User: The target is a toxin from Bacteroidota, possibly just one domain of it, and the binder is a 94-residue minibinder.

Target sequence: MANYLLSKKATKDLSEIWNYTFDIWSETQADNYYMMLLDACQDISEKKIKGKKYPEIASTVLGARIGQHIVFYKWVSPSRIIVARILHSRMDLRNRILE

Starting design: MSEEEIKKFKEQKEKEKKNSKESDKLSKRLKEILFEYVNYVASNKELKELFKEGMSKLRILKKALQNGEIKFEEALNFLDEFEEELKKKIKEKQ

In silico complex, binder last:
């Protein structure tokens, strides 16, 4: 069965995204965006969404743009991904390099 | 504006501020619960639906709290019961 696992850092990223969206927009929008990101992780594991390679990070890392964020992941089996990070698509590329 | 009207206005604003703080605490409590179990969503369709139900229940709890129909501690107890329901569903999958 295709599935995903959020790393500890990715879970923290998701929490920070929820808090930011809650503070700026609304609780309803934060909840919807949270569920959308989880649905996207499942879709990636089912190969319904195909990410692009990010060799500047690591040879096995892929990234899929979902909303305003990139879901960074890697395959650990033909049907399972680990989500490494969920970072903002514009600001987080610069931060990724420095981290 | 009379002194009585000013005092009444200040009391109402303090009550609204307390209610807003408690409402935010309920939202954050529910999210702490949901984040604790987030990785089970991938393999548990019923848990995903229960997450959505929890979010809807929170709205009801916030309205009841705002209307004075429940106390803050009672709203927290409903969220603790919700967490126990999540744990039960996770164990049933195993």
């Amino acid at each position: 069965m295709a599935n995903y696992l959020l790393s500890k850092k990715a879970t923290k990223d998701l929490s920070e995204i929820w808090n930011y969206t809650f503070d700026i927009w609304s609780e309803t929008q934060a909840d919807n965006y949270y569920m959308m990101l989880l649905d996207a992780c499942q879709d990636i594991s089912e190969k319904k969404i195909k990410g692009k390679k990010y060799p500047e990070i690591a040879s096995t890392v892929l990234g899929a743009r979902i909303g305003q964020h990139i879901v960074f992941y890697k395959w650990v089996s033909p049907s399972r991904i680990i989500v490494a990070r969920i970072l903002h698509s514009r600001m987080d590329l610069r931060n990724r390099i420095l981290e | 504006m009379s002194e009585e009207e000013i005092k009444k206005f200040k009391e109402q604003k303090e009550k609204e501020k307390k209610n807003s703080k408690e409402s935010d605490k309920l939202s954050k409590r529910l999210k702490e619960i949901l984040f604790e179990y987030v990785n089970y969503v991938a393999s548990n369709k019923e848990l995903k639906e229960l997450f959505k139900e929890g979010m809807s229940k929170l709205r009801i709890l916030k309205k009841a709290l705002q209307n004075g129909e429940i106390k803050f501690e009672e709203a927290l107890n409903f969220l603790d019961e919700f967490e126990e329901e999540l744990k039960k569903k996770i164990k049933e999958k195993q």

How does the design sit?

Advisor: Nothing here is measured: the structures and outcomes all come from computational prediction. The binder's first helix runs across the target, with D24 and S27 against target F22, K31 against target W18 and D31, and F35 against target L14, S15 and Y34. Further along, binder V38, N39 and A42 reach the target's N-terminal strand. The second helix covers target Y34 and M35, flanked by salt bridges from binder K48 to target D39 and binder K62 to target E27.

Each candidate is compared with the parent sequence, meaning the best design so far.

User: Binder L34, in the first helix, grazes target Y34. What is the expected outcome of L34→A?

Advisor: Binding is likely impaired, and the parent stays. Alanine contacts target Y34 and hydrogen-bonds to it through the backbone, but binder D24 leaves target F22 and binder K31 loses its salt bridge. The smaller side chain may let the helix settle less favorably.

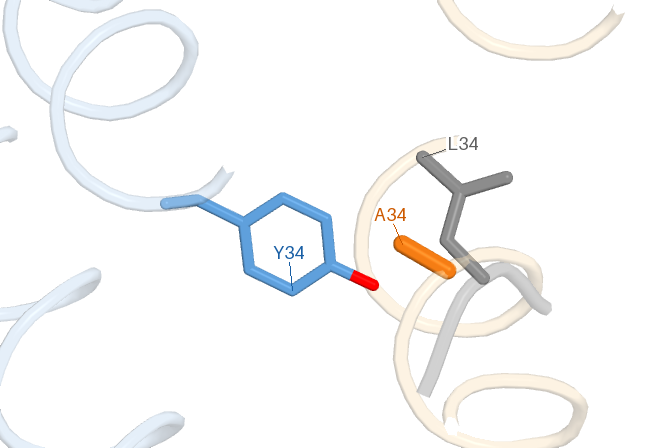
L34→A beside target Y34, with the old side chain gray, the new one orange and target residues blue. Here and below, any dashes link polar atoms that lie close in one sampled model; the text goes by what most predictions agree on, which may be fewer bonds.

User: Binder A42, in the loop after that helix, rests on target Y4. Is A42→P expected to enhance or reduce affinity?

Advisor: It is expected to enhance it, so this candidate becomes the parent. Proline touches both N3 and Y4 of the target. Its ring probably adds packing surface while stiffening the loop.

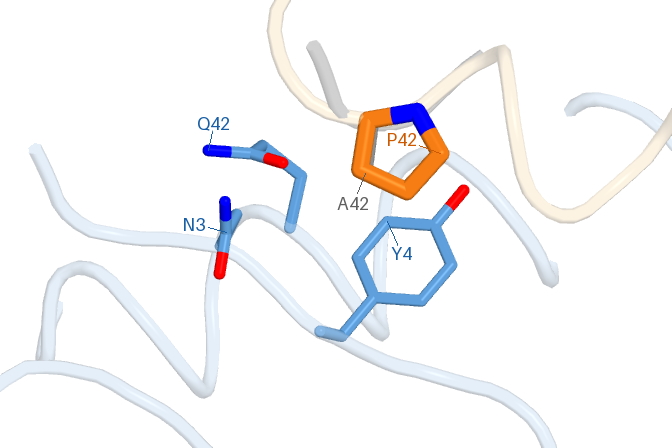
A42→P with target N3, Y4 and Q42.

User: Binder N39 lies against target L5 and L6 and hydrogen-bonds to the L6 backbone. Which way does binding move with N39→F?

Advisor: Sharply downward in the prediction, and the substitution is dropped. The candidate has no reliable placement on the target, so its contacts cannot be read. Phenylalanine is bulky and cannot make that side-chain hydrogen bond, either of which could matter.

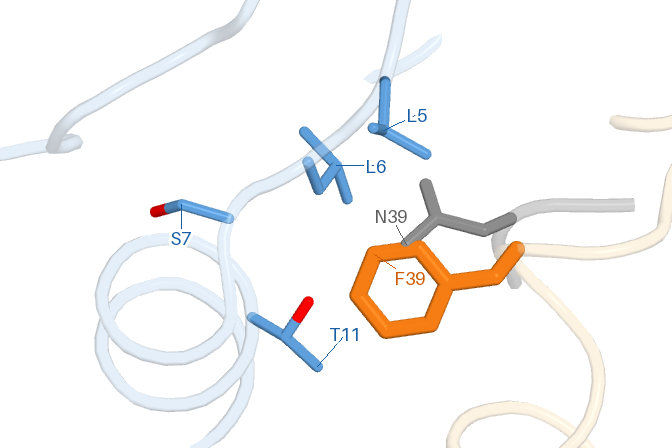
N39→F laid onto the earlier design's pose, with target L5, L6, S7 and T11.

User: What is expected from N39→E, replacing the same asparagine at target L5 and L6?

Advisor: Binding is likely much impaired, so asparagine stays. Glutamate finds no consistent contact with the target. It is polar, but also longer, charged and unable to donate a hydrogen bond as an amide can, which may explain the poor match to this strand.

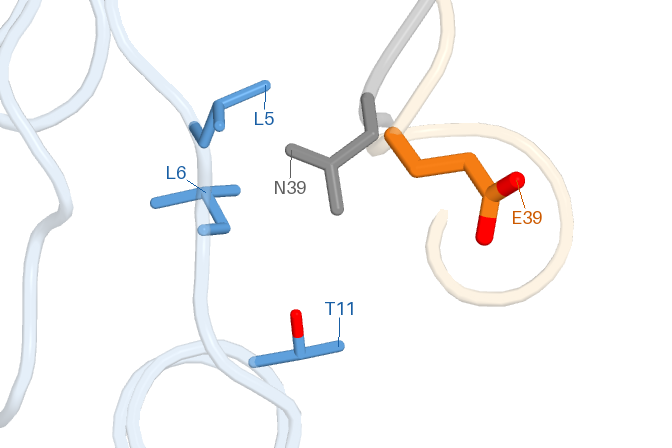
N39→E with target L5, L6 and T11.

User: Binder V38, in the first helix, sits against target L6 and L38. Would V38→S enhance or reduce affinity?

Advisor: Neither is expected, and the parent is unchanged. Serine only brushes target L6, T11 and Y34. Some packing disappears elsewhere, while binder K28 reaches target W18 and binder K31 pairs with target E27. These gains may offset the losses.

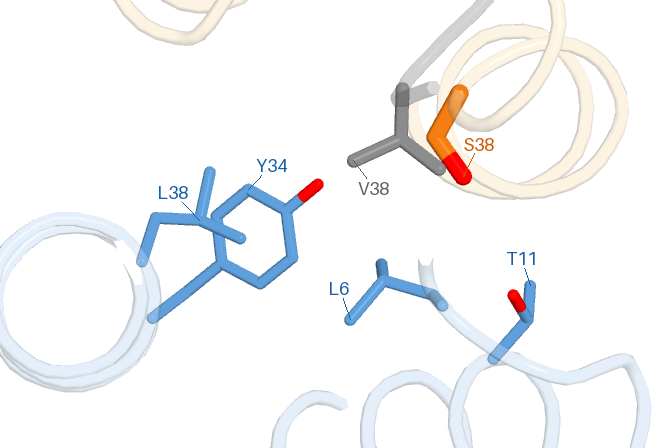
V38→S with target L6, T11, Y34 and L38.

User: Back at N39, with its hydrogen bond to target L6, what direction does N39→L take?

Advisor: Predicted binding falls steeply, and the parent stands. Leucine touches target K8 instead, while binder V38 loses target L6 and L38 and binder P42 loses target Y4. Leucine is close to asparagine in size, so all three replacements point to the amide's backbone hydrogen bond as a likely anchor.

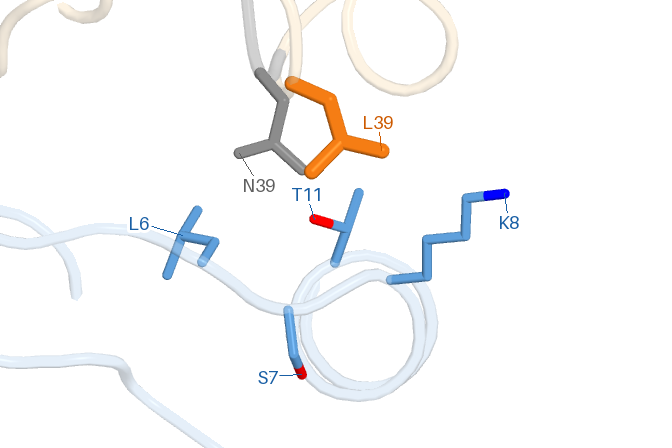
N39→L, with the old binder laid onto the new pose, near target L6, S7, K8 and T11.

User: In the first helix, binder L34 and V41 lightly touch target Y34 and Y4, respectively. What is expected from L34→V together with V41→P?

Advisor: Binding is likely weakened, and neither is kept. V34 still skims target Y34, P41 has no lasting target contact, and binder P42 comes off target Y4. Proline could distort the helix end, and valine favors helices less than leucine, but the two effects cannot be separated.

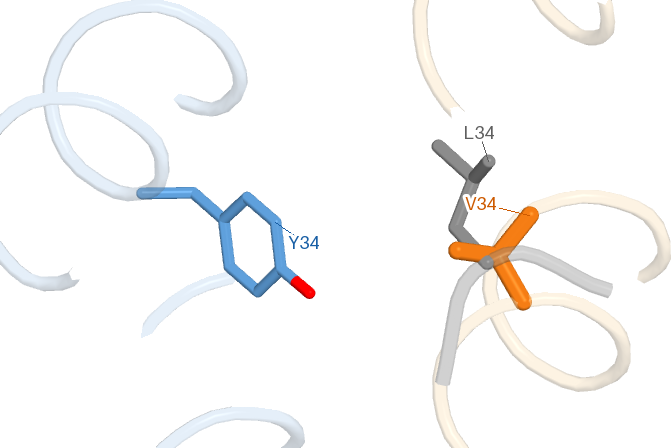
L34→V beside target Y34.

User: Is V38→L, at the valine contacting target L6 and L38, enhancing or reducing?

Advisor: It is expected to be reducing, so valine remains. The leucine makes only glancing contact with target L6, L14, Y34 and L38, while binder P42, K52 and M55 each lose a contact. Since serine is tolerated, this site may be more sensitive to extra bulk than to lost hydrophobicity.

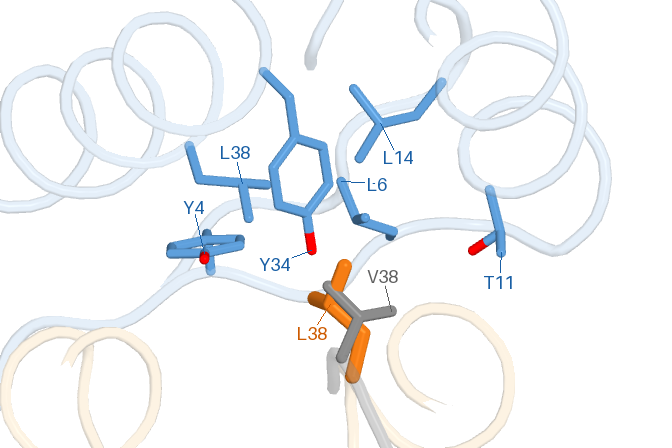
V38→L with target Y4, L6, T11, L14, Y34 and L38.

User: In the current parent, binder K31 lies against target W18. Which way does K31→V move binding?

Advisor: No clear change is predicted, and the parent is retained. The binder adopts a different pose, however, with valine against target K12. The result therefore says little about whether valine suits the original site.

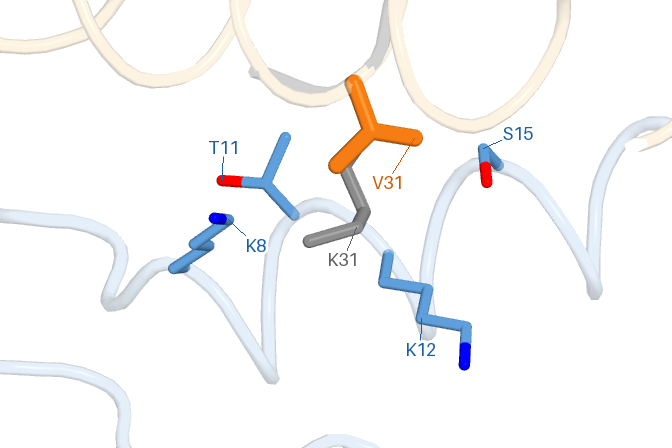
K31→V, with the old binder laid onto the new pose, near target K8, T11, K12 and S15.

User: Binder L30, in the first helix, makes no regular target contact. Binder K48, in the second, touches target M35 and pairs with target D39. What is expected from L30→K with K48→R?

Advisor: Binding is likely improved, and both enter the parent. K30 forms salt bridges with target E27 and D31, while R48 keeps the lysine's partners. Binder K31 gains contacts with target S15 and N19, though binder R59 loses target T28 and D31. A positive charge beside the acidic pair is a plausible cause, but this candidate alone cannot apportion the gain.

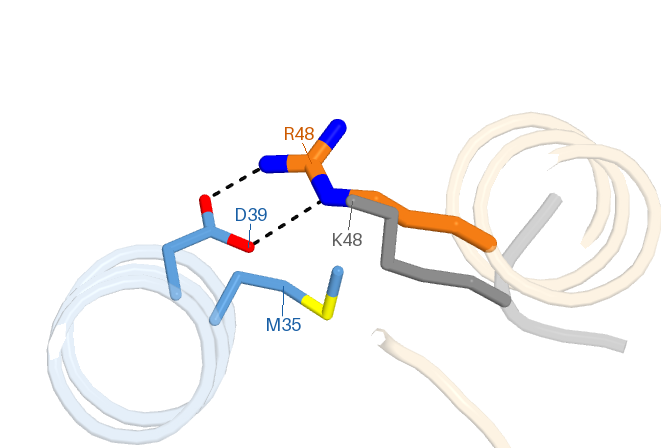
K48→R with target M35 and D39.

User: Does R48→K, reversing one of those substitutions at target M35 and D39, enhance or reduce affinity?

Advisor: Neither, by prediction, so R48 stays. Lysine makes the same contacts, and either basic residue seems adequate. Because this candidate keeps K30 and does about as well, L30→K probably accounts for the preceding gain.

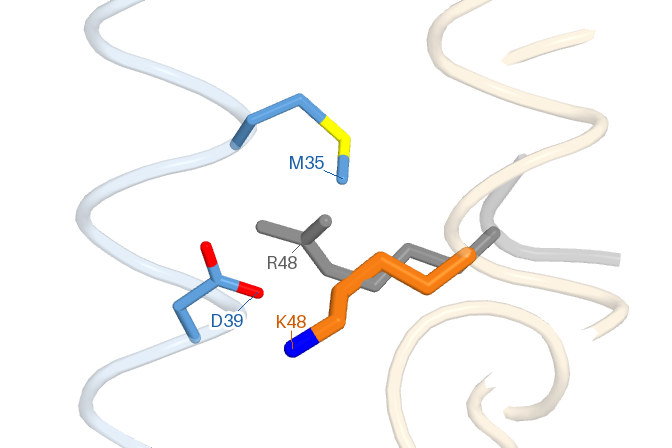
R48→K with target M35 and D39.

User: Binder M55, in the second helix, spans target D31, Y34 and M35. What direction does M55→L take?

Advisor: Modelled binding holds about level, and methionine is kept. Leucine touches only target D31, and binder N39 loses its packing against target L6. The contacts do not explain why this costs so little.

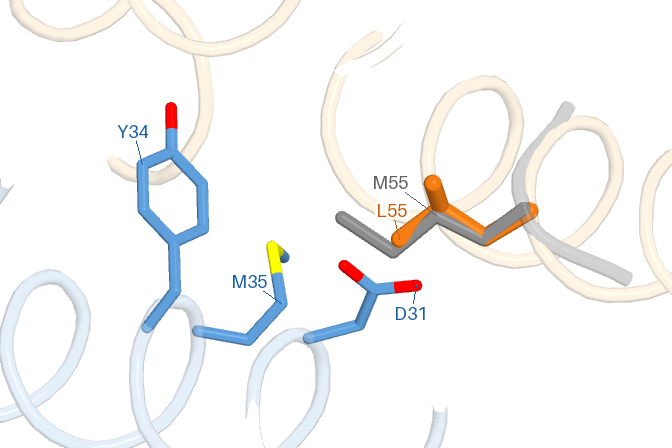
M55→L with target D31, Y34 and M35.

User: Binder F35, in the first helix, now contacts target L14, S15, W18 and Y34. What is expected from F35→I?

Advisor: Binding is likely improved, making this the new parent. Isoleucine keeps only target L14 and S15, and binder V38 loses target Y34, but binder D24 and K28 gain contact with target F22. A more compact hydrophobic side chain may seat the whole helix better.

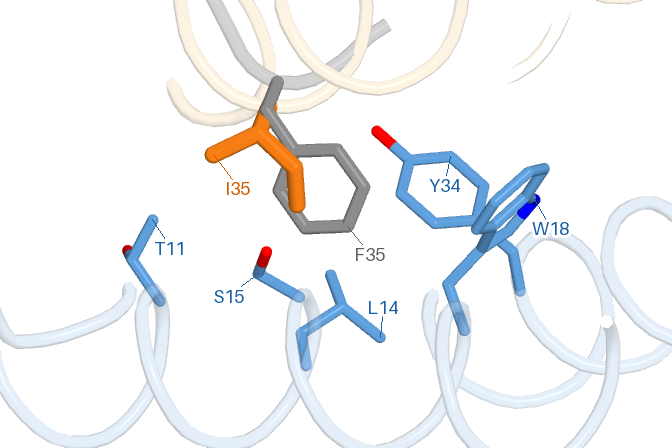
F35→I with target T11, L14, S15, W18 and Y34.

User: Binder K31 now hydrogen-bonds to target S15 and N19 and leans on target W18. Is K31→P enhancing or reducing?

Advisor: It is expected to be strongly reducing and is not carried forward. Proline keeps only target W18, the pose shifts, and binder L34 and I35 lose target Y34 and L14, respectively. Besides removing the side-chain hydrogen bonds, proline probably disrupts the helix.

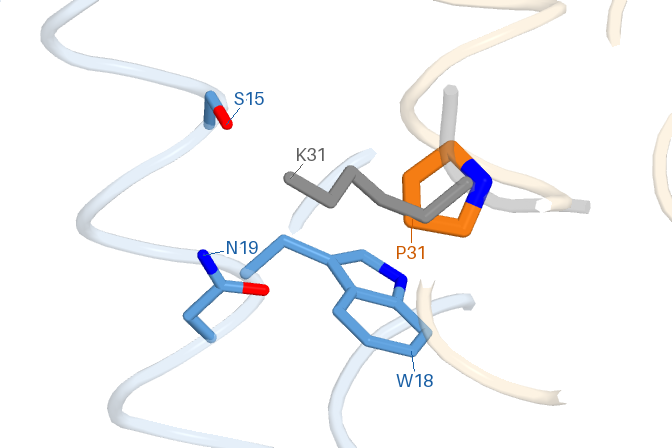
K31→P with target S15, W18 and N19.

User: And the direction for K31→F, replacing that lysine among target S15, W18 and N19?

Advisor: Downward in the prediction, so lysine remains. Phenylalanine contacts target S15, W18 and Y34, but the pose shifts and binder L34 and P42 lose target Y34 and Y4, respectively. Added packing apparently cannot replace the lysine's hydrogen bonds. The tolerated valine belongs to an earlier parent that lacks those bonds.

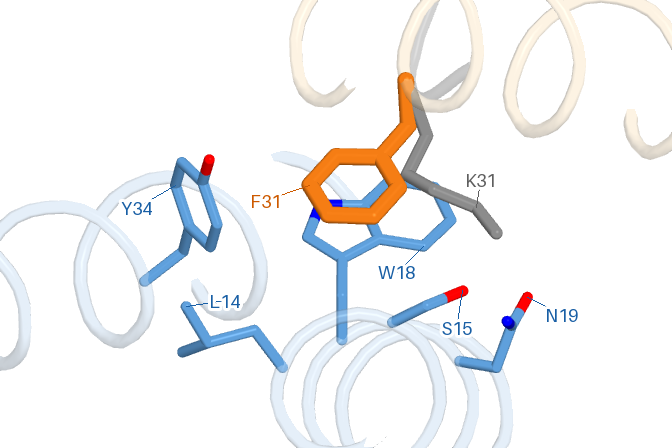
K31→F with target L14, S15, W18, N19 and Y34.

User: Binder D24, in the first helix, rests against target F22. What is expected from D24→I?

Advisor: Binding is likely impaired, and aspartate stays. Isoleucine still touches target F22, while binder V38 gains target Y34 and binder K52 loses target M35. A hydrophobic side chain might seem to suit an aromatic neighbor, and the contacts give no clear reason for the decline.

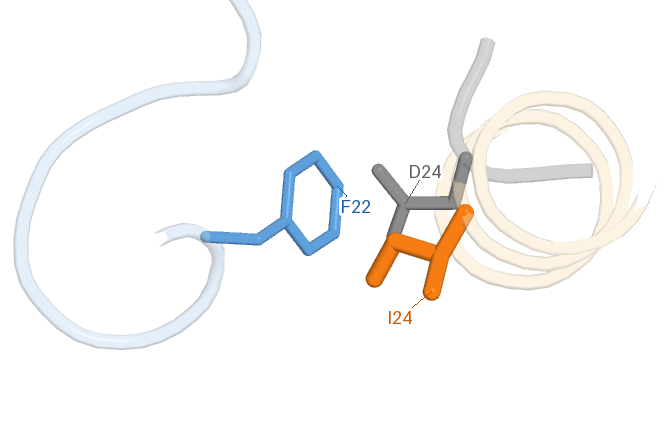
D24→I beside target F22.

User: Which design is best overall?

Advisor: The one carrying L30→K, F35→I, A42→P and K48→R. It is predicted to bind far better than the start, with a confidently modelled interface.

Final design: MSEEEIKKFKEQKEKEKKNSKESDKLSKRKKEILIEYVNYVPSNKELRELFKEGMSKLRILKKALQNGEIKFEEALNFLDEFEEELKKKIKEKQ

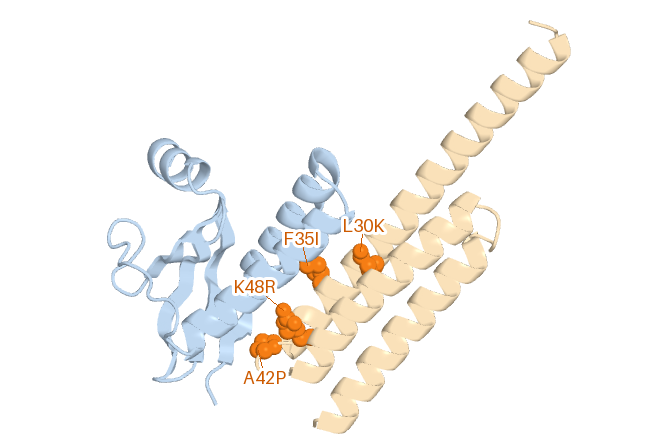
The final complex, with the target pale blue, the binder pale orange and side chains that differ from the start as orange spheres.

User: What does this target want from a binder?

Advisor: The predictions favor a binder that engages both the N-terminal strand and the neighboring helices. At the strand, they favor asparagine at binder 39, hydrogen-bonding to the target L6 backbone, and proline in the loop at binder 42, against target Y4.

Along the first helix, they favor lysine at 30 for target E27 and D31, lysine at 31 for target S15, W18 and N19, and a compact isoleucine at 35 for target L14 and S15. Leucine at 34 and aspartate at 24 are best retained, and 38 suits a small residue such as valine or serine. The second helix covers target Y34 and M35, accepting lysine or arginine at 48, opposite target D39, and methionine or leucine at 55.

The predictions argue most strongly against replacing binder N39 or putting proline at 31. They also disfavor phenylalanine at 31, leucine at 38, alanine at 34, isoleucine at 24, and valine at 34 combined with proline at 41.